# Reading an antibody interface on dihydroneopterin aldolase

The target is dihydroneopterin aldolase, a folate-synthesis enzyme, from Betaproteobacteria. The site spans several helices and neighboring loops, mixing aromatic and charged side chains.

Target sequence: MSVRMIARGIAVEMYVGIRDFEYQTPQTVIVNVEAEAALAYRPRDIGECLDYTRMCDFVHAWKDRPHTELVETLLFDVVEFCFADARVTRVDVEILKPTVIAQADAVGVGMRVTRADYQQLRVNRSAT

Starting antibody Fv: VH: DVQLQESGPSLVKPSQTLSLTCSVTGDSISIDSWSWIRKFPGNRLEYMGYVLLNGSTVYNPSLKSRISITRDTSKNQYYLDLNSVTTEDTATYYCANNGLIYWGQGTLVTVSA VL: DIVLTQSPATLSVTPGNSVSLSCRASQSILMNLHWYQQKSHESPRLLIKYVKILLSGIPSRFRGRGRGTRFRLSINSVETEDFGMYFCQQMSRKNSTFGGGTKLEIK

Co-folded model of the target and the binder:
């Protein structure tokens, strides 16, 4: 038995990127995220499990962050935020910057991460 | 491993400029943003400011008229200058990356006549 | 400025017991709350970022929760190495502030 938290189209105005104009002007960033968790067959007191309101709060707080130079940092931040709940088994996330390229509605990056992938990533980052 | 180390005088007279250096080893300072933090007697921490990849700076508003953070990527160092110090500026000064994951060991600077 | 108020100022605990430390913000900071540990003669160490994300190498007995203006750091089954100062922090583009700290000490 599994459950998915789905939050799509979370928009935030934030300072992101390494181009000169990007340091001066905030940009819209769009987050699409799904987190999957294994749950028991019956409800139990989880209070905090897969709370899409907290996910939205996390992303909206990016408006107040210091300048984020690499968009890939945001991907990993979302992955880490979701996996902070030990029951989460898989995260799909994409970060989009609308209107950056005239020939596209949006461009961006994404990740699909299982808990096994995540555990390996943390080992690799600790080892360096 | 990334390592940071503060250096500079341990004693500064009032009205002078406090100048500190952070030496970074294990990675280039050009790929991150870098911060200064201080801890006053009594365990109060204050975030002082940081320098971005493009060399621009963001300062704590309470220090904005007195503080300067600069860097020299060829020496892999970044710097703190705090002008017109008073005894209230006595603190342990830390350098750190902007994510506050890597910290120097701190250097105590006493401001005294 | 956003004021972070930590309580209690000092918390005495016998190793093996669990504790909870409080941080309250003067206005909503959503999820922009981070926790640091500082032991005597050491630099601060980031434990938890963005309320609930444990840094690599931090024991799972540490847990964060909260949002908005009320946040807590829990330590399940305190170990002797956990004694020291704990600070909460918010960081924004314009400035950053730290809480006044909670001293965790042996009972």
């Amino acid at each position: 038995m599994s459950v998915r938290m789905i939050a799509r189209g979370i928009a935030v105005e934030m300072y992101v990127g390494i181009r000169d104009f990007e340091y001066q002007t905030p940009q819209t960033v769009i987050v699409n995220v799904e987190a999957e968790a294994a749950l028991a067959y019956r409800p139990r007191d989880i209070g905090e499990c897969l709370d899409y309101t907290r996910m939205c709060d996390f992303v909206h707080a990016w408006k107040d962050r210091p300048h984020t130079e690499l968009v890939e940092t945001l991907l990993f931040d979302v992955v880490e935020f979701c996996f902070a709940d030990a029951r989460v088994t898989r995260v799909d996330v994409e970060i989009l910057k609308p209107t950056v390229i005239a020939q596209a509605d949006a461009v961006g990056v994404g990740m699909r991460v299982t808990r096994a992938d995540y555990q390996q990533l943390r080992v690799n980052r600790s080892a360096t | 491993d990334v390592q940071l180390q503060e250096s500079g005088p341990s004693l500064v007279k009032p009205s002078q400029t406090l100048s500190l250096t952070c030496s970074v080893t294990g990675d280039s300072i050009s790929i991150d943003s870098w911060s200064w933090i201080r801890k006053f007697p009594g365990n109060r921490l204050e975030y002082m400011g940081y320098v971005l990849l493009n060399g621009s700076t963001v300062y704590n508003p309470s220090l904005k008229s007195r503080i300067s953070i600069t860097r020299d990527t060829s020496k892999n160092q970044y710097y703190l200058d705090l002008n017109s110090v008073t005894t209230e500026d006595t603190a342990t000064y830390y350098c750190a990356n902007n994510g506050l994951i890597y910290w120097g060991q701190g250097t105590l600077v006493t401001v005294s006549a | 400025d956003i004021v972070l108020t930590q309580s209690p100022a000092t918390l005495s605990v016998t190793p093996g017991n669990s504790v909870s430390l409080s941080c309250r913000a003067s206005q909503s900071i959503l999820m922009n709350l981070h926790w640091y540990q500082q032991k005597s003669h050491e630099s601060p160490r980031l434990l938890i970022k963005y309320v609930k994300i444990l840094l690599s190498g931090i024991p799972s007995r540490f847990r964060g929760r909260g949002r908005g203006t009320r946040f807590r750091l829990s330590i399940n089954s305190v170990e002797t190495e956990d004694f020291g100062m704990y600070f909460c922090q918010q960081m924004s583009r314009k400035n950053s502030t730290f809480g006044g700290g909670t001293k965790l000490e042996i009972k």

Residues are numbered sequentially along each chain, without an antibody numbering scheme. Binder residues are marked heavy or light; unmarked ones belong to the target. All structures and effects come from comparing computed models, and none is measured. Each mutant is built from, and compared with, the incumbent, the best design so far.

## 1. Light I53V

Light I53, in CDR-L2, rests against F58, E80 and F81. Does I53V improve predicted binding?

Yes, greatly, and this mutant becomes the incumbent. Valine keeps E80 and F81 but leaves F58. Light Y50 gains F81 while losing its packing against R65, light M31 and light R67 reach R54, and light N32 loses a hydrogen bond to A61. The smaller side chain may let its neighbors settle closer to the helices.

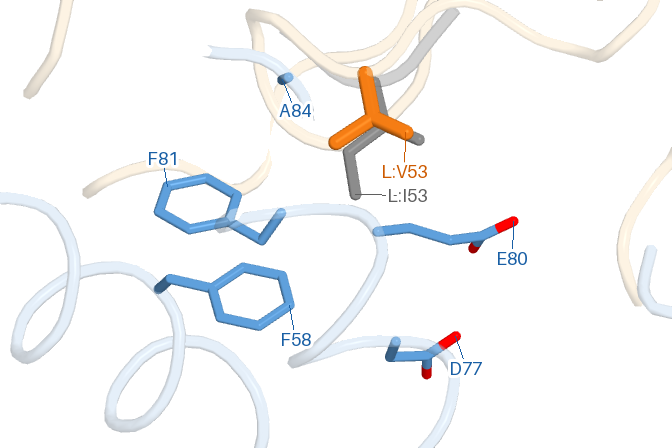
Light I53V near F58, E80 and F81, with the old side chain gray, the new one orange and target residues blue. In every panel, a dashed line is a polar contact in that particular model; a bond that most other predictions lack is treated as absent in the text.

## 2. Heavy S56T + heavy N98L

Heavy S56, in CDR-H2, grazes Y23, and heavy N98, in CDR-H3, grazes P66. Where does the double mutant stand against the incumbent in predicted binding?

Ahead, so both substitutions carry forward. Threonine makes no lasting contact, while leucine packs against P66. A nonpolar side chain plausibly suits the proline ring, but neither substitution is tested alone.

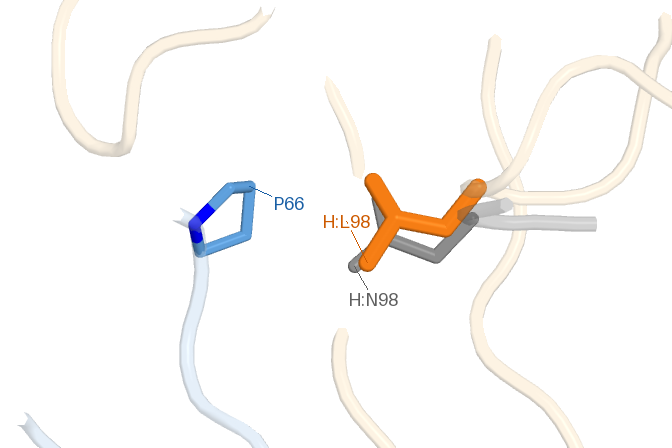
Heavy N98L beside P66.

## 3. Heavy L53F + light K49Y

Heavy L53, in CDR-H2, lies against E69, and framework residue light K49 forms a salt bridge with E80. Predicted gain, loss or no change?

A large loss, with no reliable placement of the antibody. Tyrosine cannot supply the salt bridge, and phenylalanine may crowd the loop around E69. Either or both could be responsible.

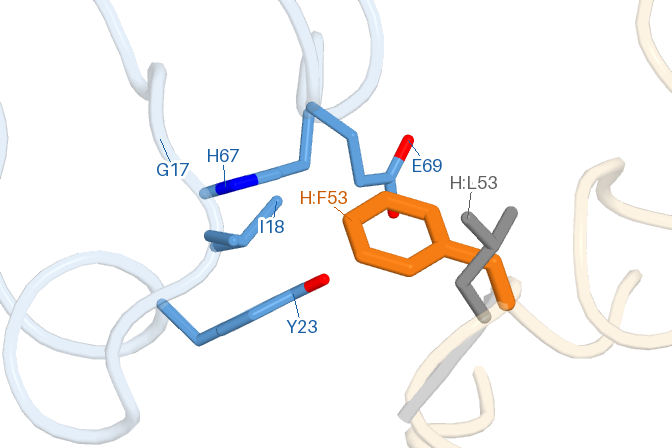
Heavy L53F overlaid on the incumbent's pose, near Y23, H67 and E69.

## 4. Heavy N54V

Heavy N54, in CDR-H2, sits against Y23. Does valine make this a better binder in the model?

No, a far worse one, whose position on the target is uncertain. Asparagine adopts turn conformations that β-branched valine resists, so the substitution may distort the loop.

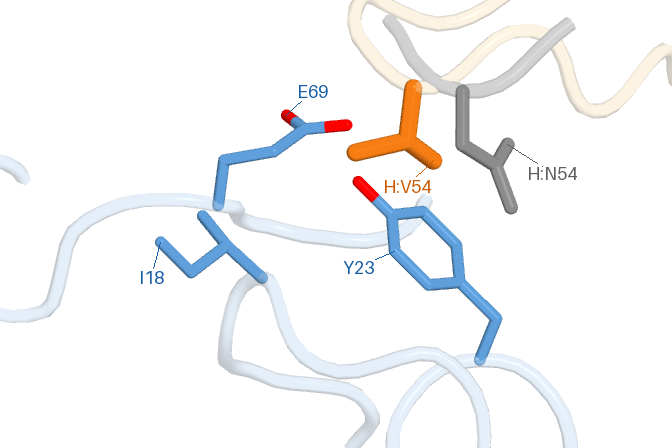
Heavy N54V overlaid on the incumbent's pose, near I18, Y23 and E69.

## 5. Heavy L53I

Heavy L53 packs against E69. How does the isoleucine mutant compare in predicted binding?

About level, so the incumbent stays. Isoleucine also packs against E69, suggesting that either aliphatic isomer fits.

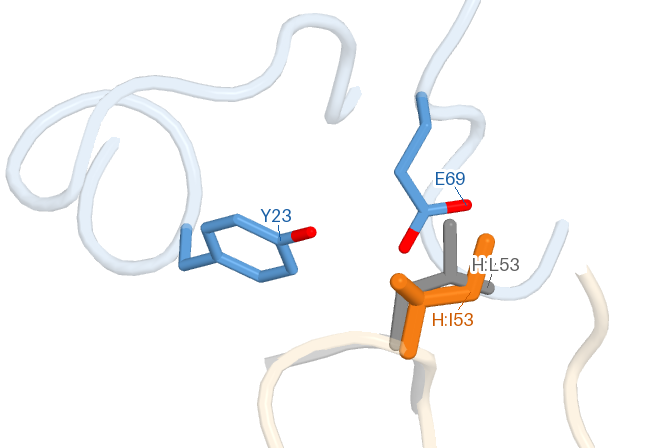
Heavy L53I near Y23 and E69.

## 6. Light V53Y

Light V53 touches E80 and F81. Is V53Y a computed gain, a loss or neither?

A large loss, and the model finds no convincing binding arrangement. Together with valine's advantage over isoleucine, this suggests a tight space that cannot hold a ring.

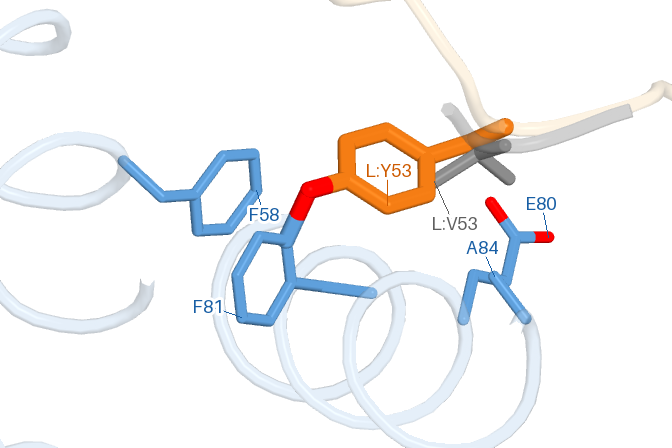
Light V53Y near F58, E80, F81 and A84.

## 7. Heavy L52V

Heavy L52, in CDR-H2, contacts Y23 and H67. Is L52V expected to improve binding?

No, it is much the same, and leucine stays. The shorter valine keeps Y23 but loses H67, so that second contact probably contributes little.

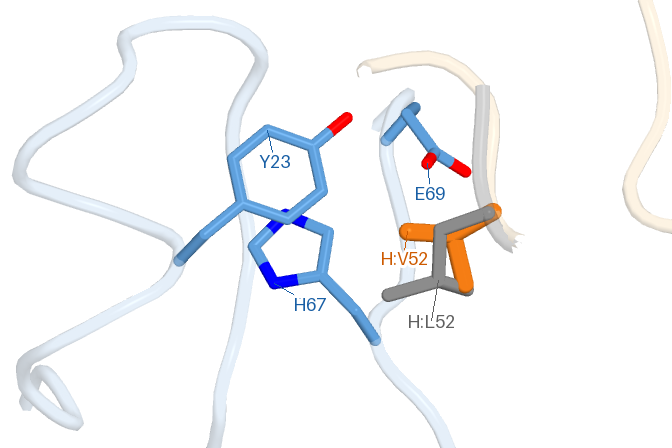
Heavy L52V near Y23, H67 and E69.

## 8. Light M31Y

Light M31, in CDR-L1, lies across R54, D57, F58 and F81. Where does M31Y stand in predicted binding?

Level with the incumbent, which remains. Tyrosine touches the same residues. Light N32 and light S56 gain hydrogen bonds to the backbones of A61 and R122, respectively, while light Y50 loses F81 and light R67 shifts its packing from R54 to D57. These changes may roughly cancel.

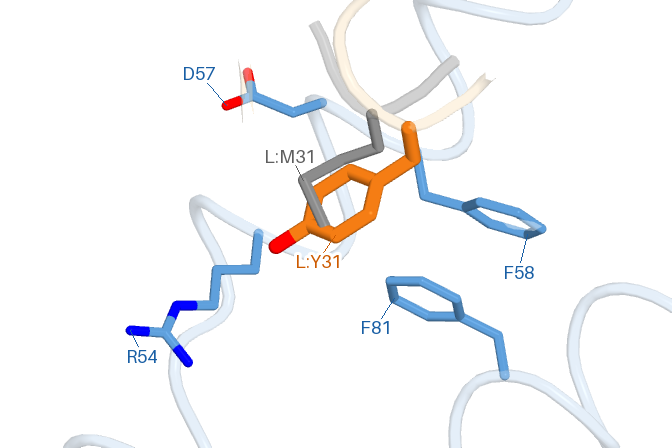
Light M31Y among R54, D57, F58 and F81.

## 9. Light S56W

Light S56, in CDR-L2, only brushes R122 and S126. Gain, loss or no change in the prediction for S56W?

A large loss, leaving no trustworthy model of the complex. The indole ring may collide with the target's C-terminal helix: a lightly touching residue need not have room to grow.

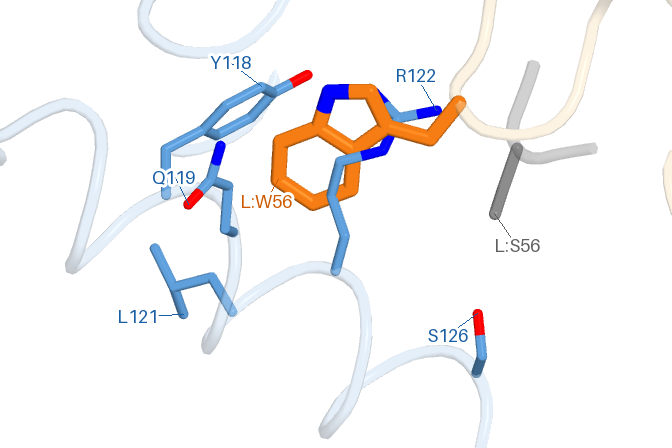
Light S56W overlaid on the incumbent's pose, near Y118, L121, R122 and S126.

## 10. Light L54A

Light L54, in CDR-L2, hydrogen-bonds to R122 through its backbone. Does L54A strengthen predicted binding?

No, it makes little difference and is not kept. Alanine preserves the bond, which likely explains why the leucine side chain is dispensable.

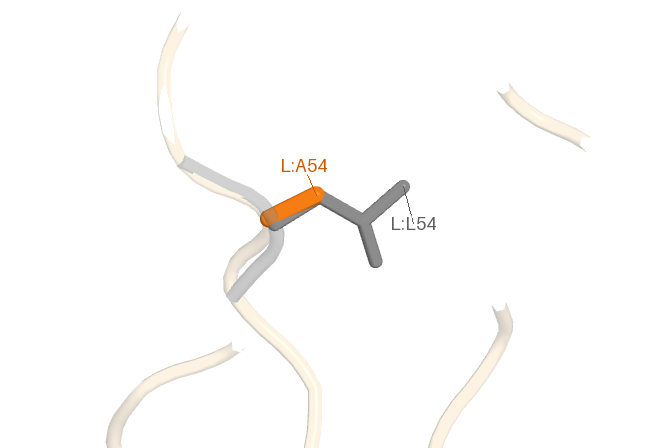
Light L54A, with no target residue close enough to be drawn.

## 11. Heavy L53H

Heavy L53 rests against E69. Where does the histidine mutant fall relative to the incumbent in modelled binding?

Far behind, without a dependable docking position. Histidine could in principle hydrogen-bond to glutamate, but its flat, polar ring apparently fits poorly where leucine and isoleucine both serve.

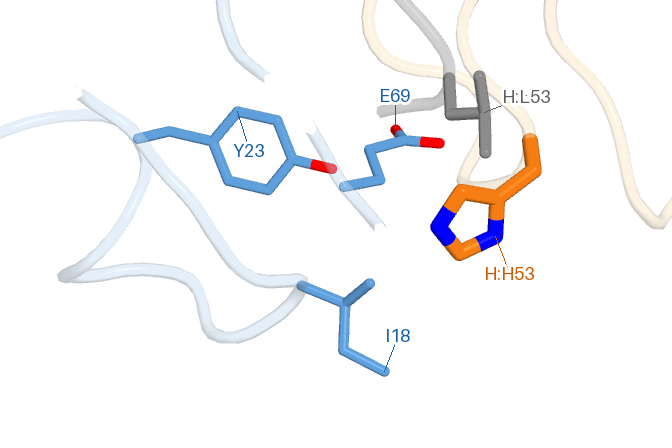
Heavy L53H near I18, Y23 and E69.

## 12. Light K52F

Light K52, in CDR-L2, packs against F81 and A84. Predicted gain, loss or no change from K52F?

A loss, so lysine stays. Phenylalanine keeps both contacts and adds R54, but light R67 loses its own packing against R54. The ring may displace a useful neighbor.

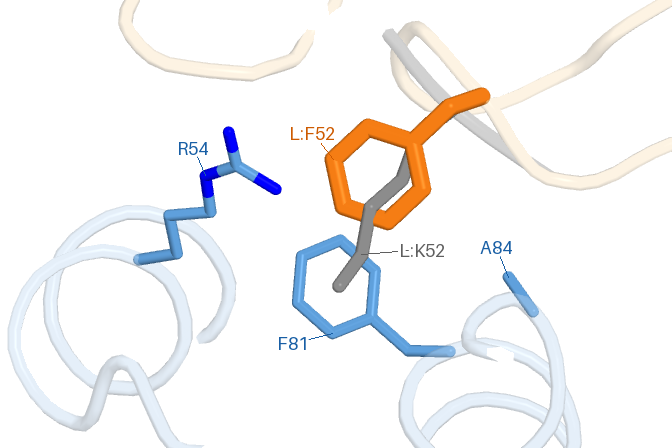
Light K52F near R54, F81 and A84.

## 13. Light K52I

Light K52 again starts against F81 and A84. Does isoleucine give a better predicted binder?

Yes, and this mutant becomes the incumbent. Isoleucine touches R54, F81 and A84, just as phenylalanine does. This time, however, light R67 gains a salt bridge with D51, packs against T53 and hydrogen-bonds to its backbone. A compact hydrophobe seems to cover the patch while leaving that arginine room.

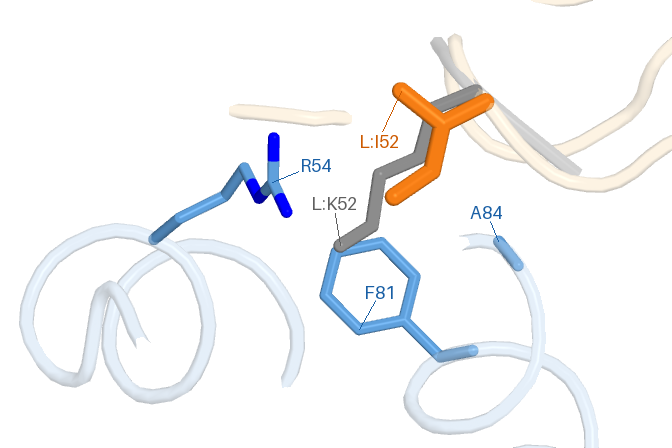
Light K52I near R54, F81 and A84.

## 14. Light I52K + light V53I

Light I52 contacts R54, F81 and A84, and light V53 contacts E80 and F81. Where does restoring both starting residues leave predicted binding?

Behind the incumbent, which stays. Isoleucine keeps E80 and F81. Lysine hydrogen-bonds to the F81 backbone but gives up R54, and light R67 loses D51 and T53. This mirrors the previous mutant, although the cost cannot be divided between the substitutions.

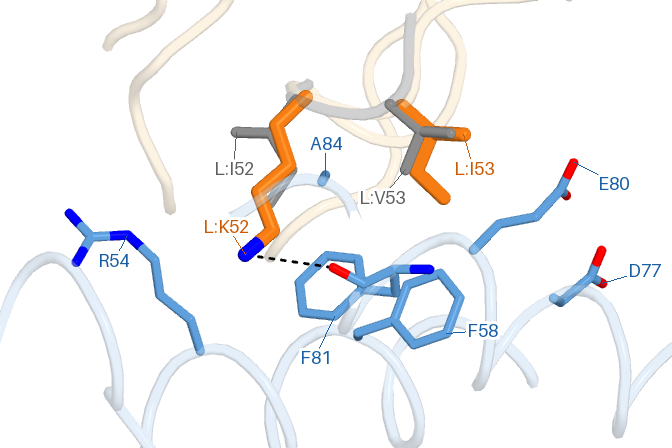
Light I52K + light V53I near R54, F58, E80, F81 and A84.

## 15. Heavy L53I + light M31E

Heavy L53 packs against E69 and hydrogen-bonds to it through the backbone; light M31 touches R54, D57, F58 and F81. Computed gain, loss or no change?

No real change, and neither is kept. Isoleucine retains the packing without the hydrogen bond. Glutamate keeps methionine's contacts and forms a salt bridge with R54, but sits near the like-charged D57. Light G66 gains a backbone hydrogen bond to R54, while light R67 loses T53 and lies close to R54's positive charge. Attraction and repulsion may offset each other.

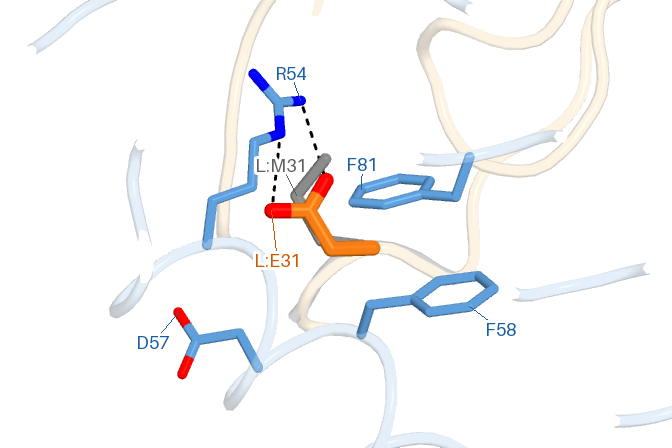
Light M31E among R54, D57, F58 and F81.

## What the target wants

The best design is mutant 13, carrying heavy S56T + heavy N98L + light K52I + light I53V. It is predicted to bind far better than the start, with a confidently modelled interface.

Final sequence: VH: DVQLQESGPSLVKPSQTLSLTCSVTGDSISIDSWSWIRKFPGNRLEYMGYVLLNGTTVYNPSLKSRISITRDTSKNQYYLDLNSVTTEDTATYYCANLGLIYWGQGTLVTVSA VL: DIVLTQSPATLSVTPGNSVSLSCRASQSILMNLHWYQQKSHESPRLLIKYVIVLLSGIPSRFRGRGRGTRFRLSINSVETEDFGMYFCQQMSRKNSTFGGGTKLEIK

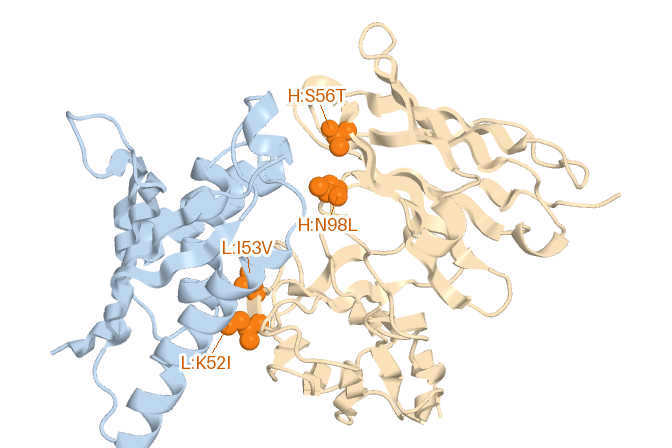
The final complex, with the target pale blue, the binder pale orange and side chains that differ from the start as orange spheres.

The predictions favor compact aliphatic residues around F81: isoleucine at light 52 and valine at light 53. Light Y50 and light M31 also cover F58 and F81, with position 31 tolerating tyrosine and, in a paired substitution, glutamate. Framework charges complement the acidic residues nearby, light R67 pairing with D51 and D57 and light K49 with E80, though neither is tested alone. The backbones of light 54 and 55 hold R122.

On the target's loops, the favored design sets heavy L98, heavy Y50, light M91 and light R93 against P66. Near Y23 and E69, the models accept leucine or valine at heavy 52 and leucine or isoleucine at heavy 53, and prefer asparagine to valine at heavy 54.

The predictions argue against the rings tried at light 52, light 53, light 56 and heavy 53. Most of this site appears to reward a close fit over added bulk.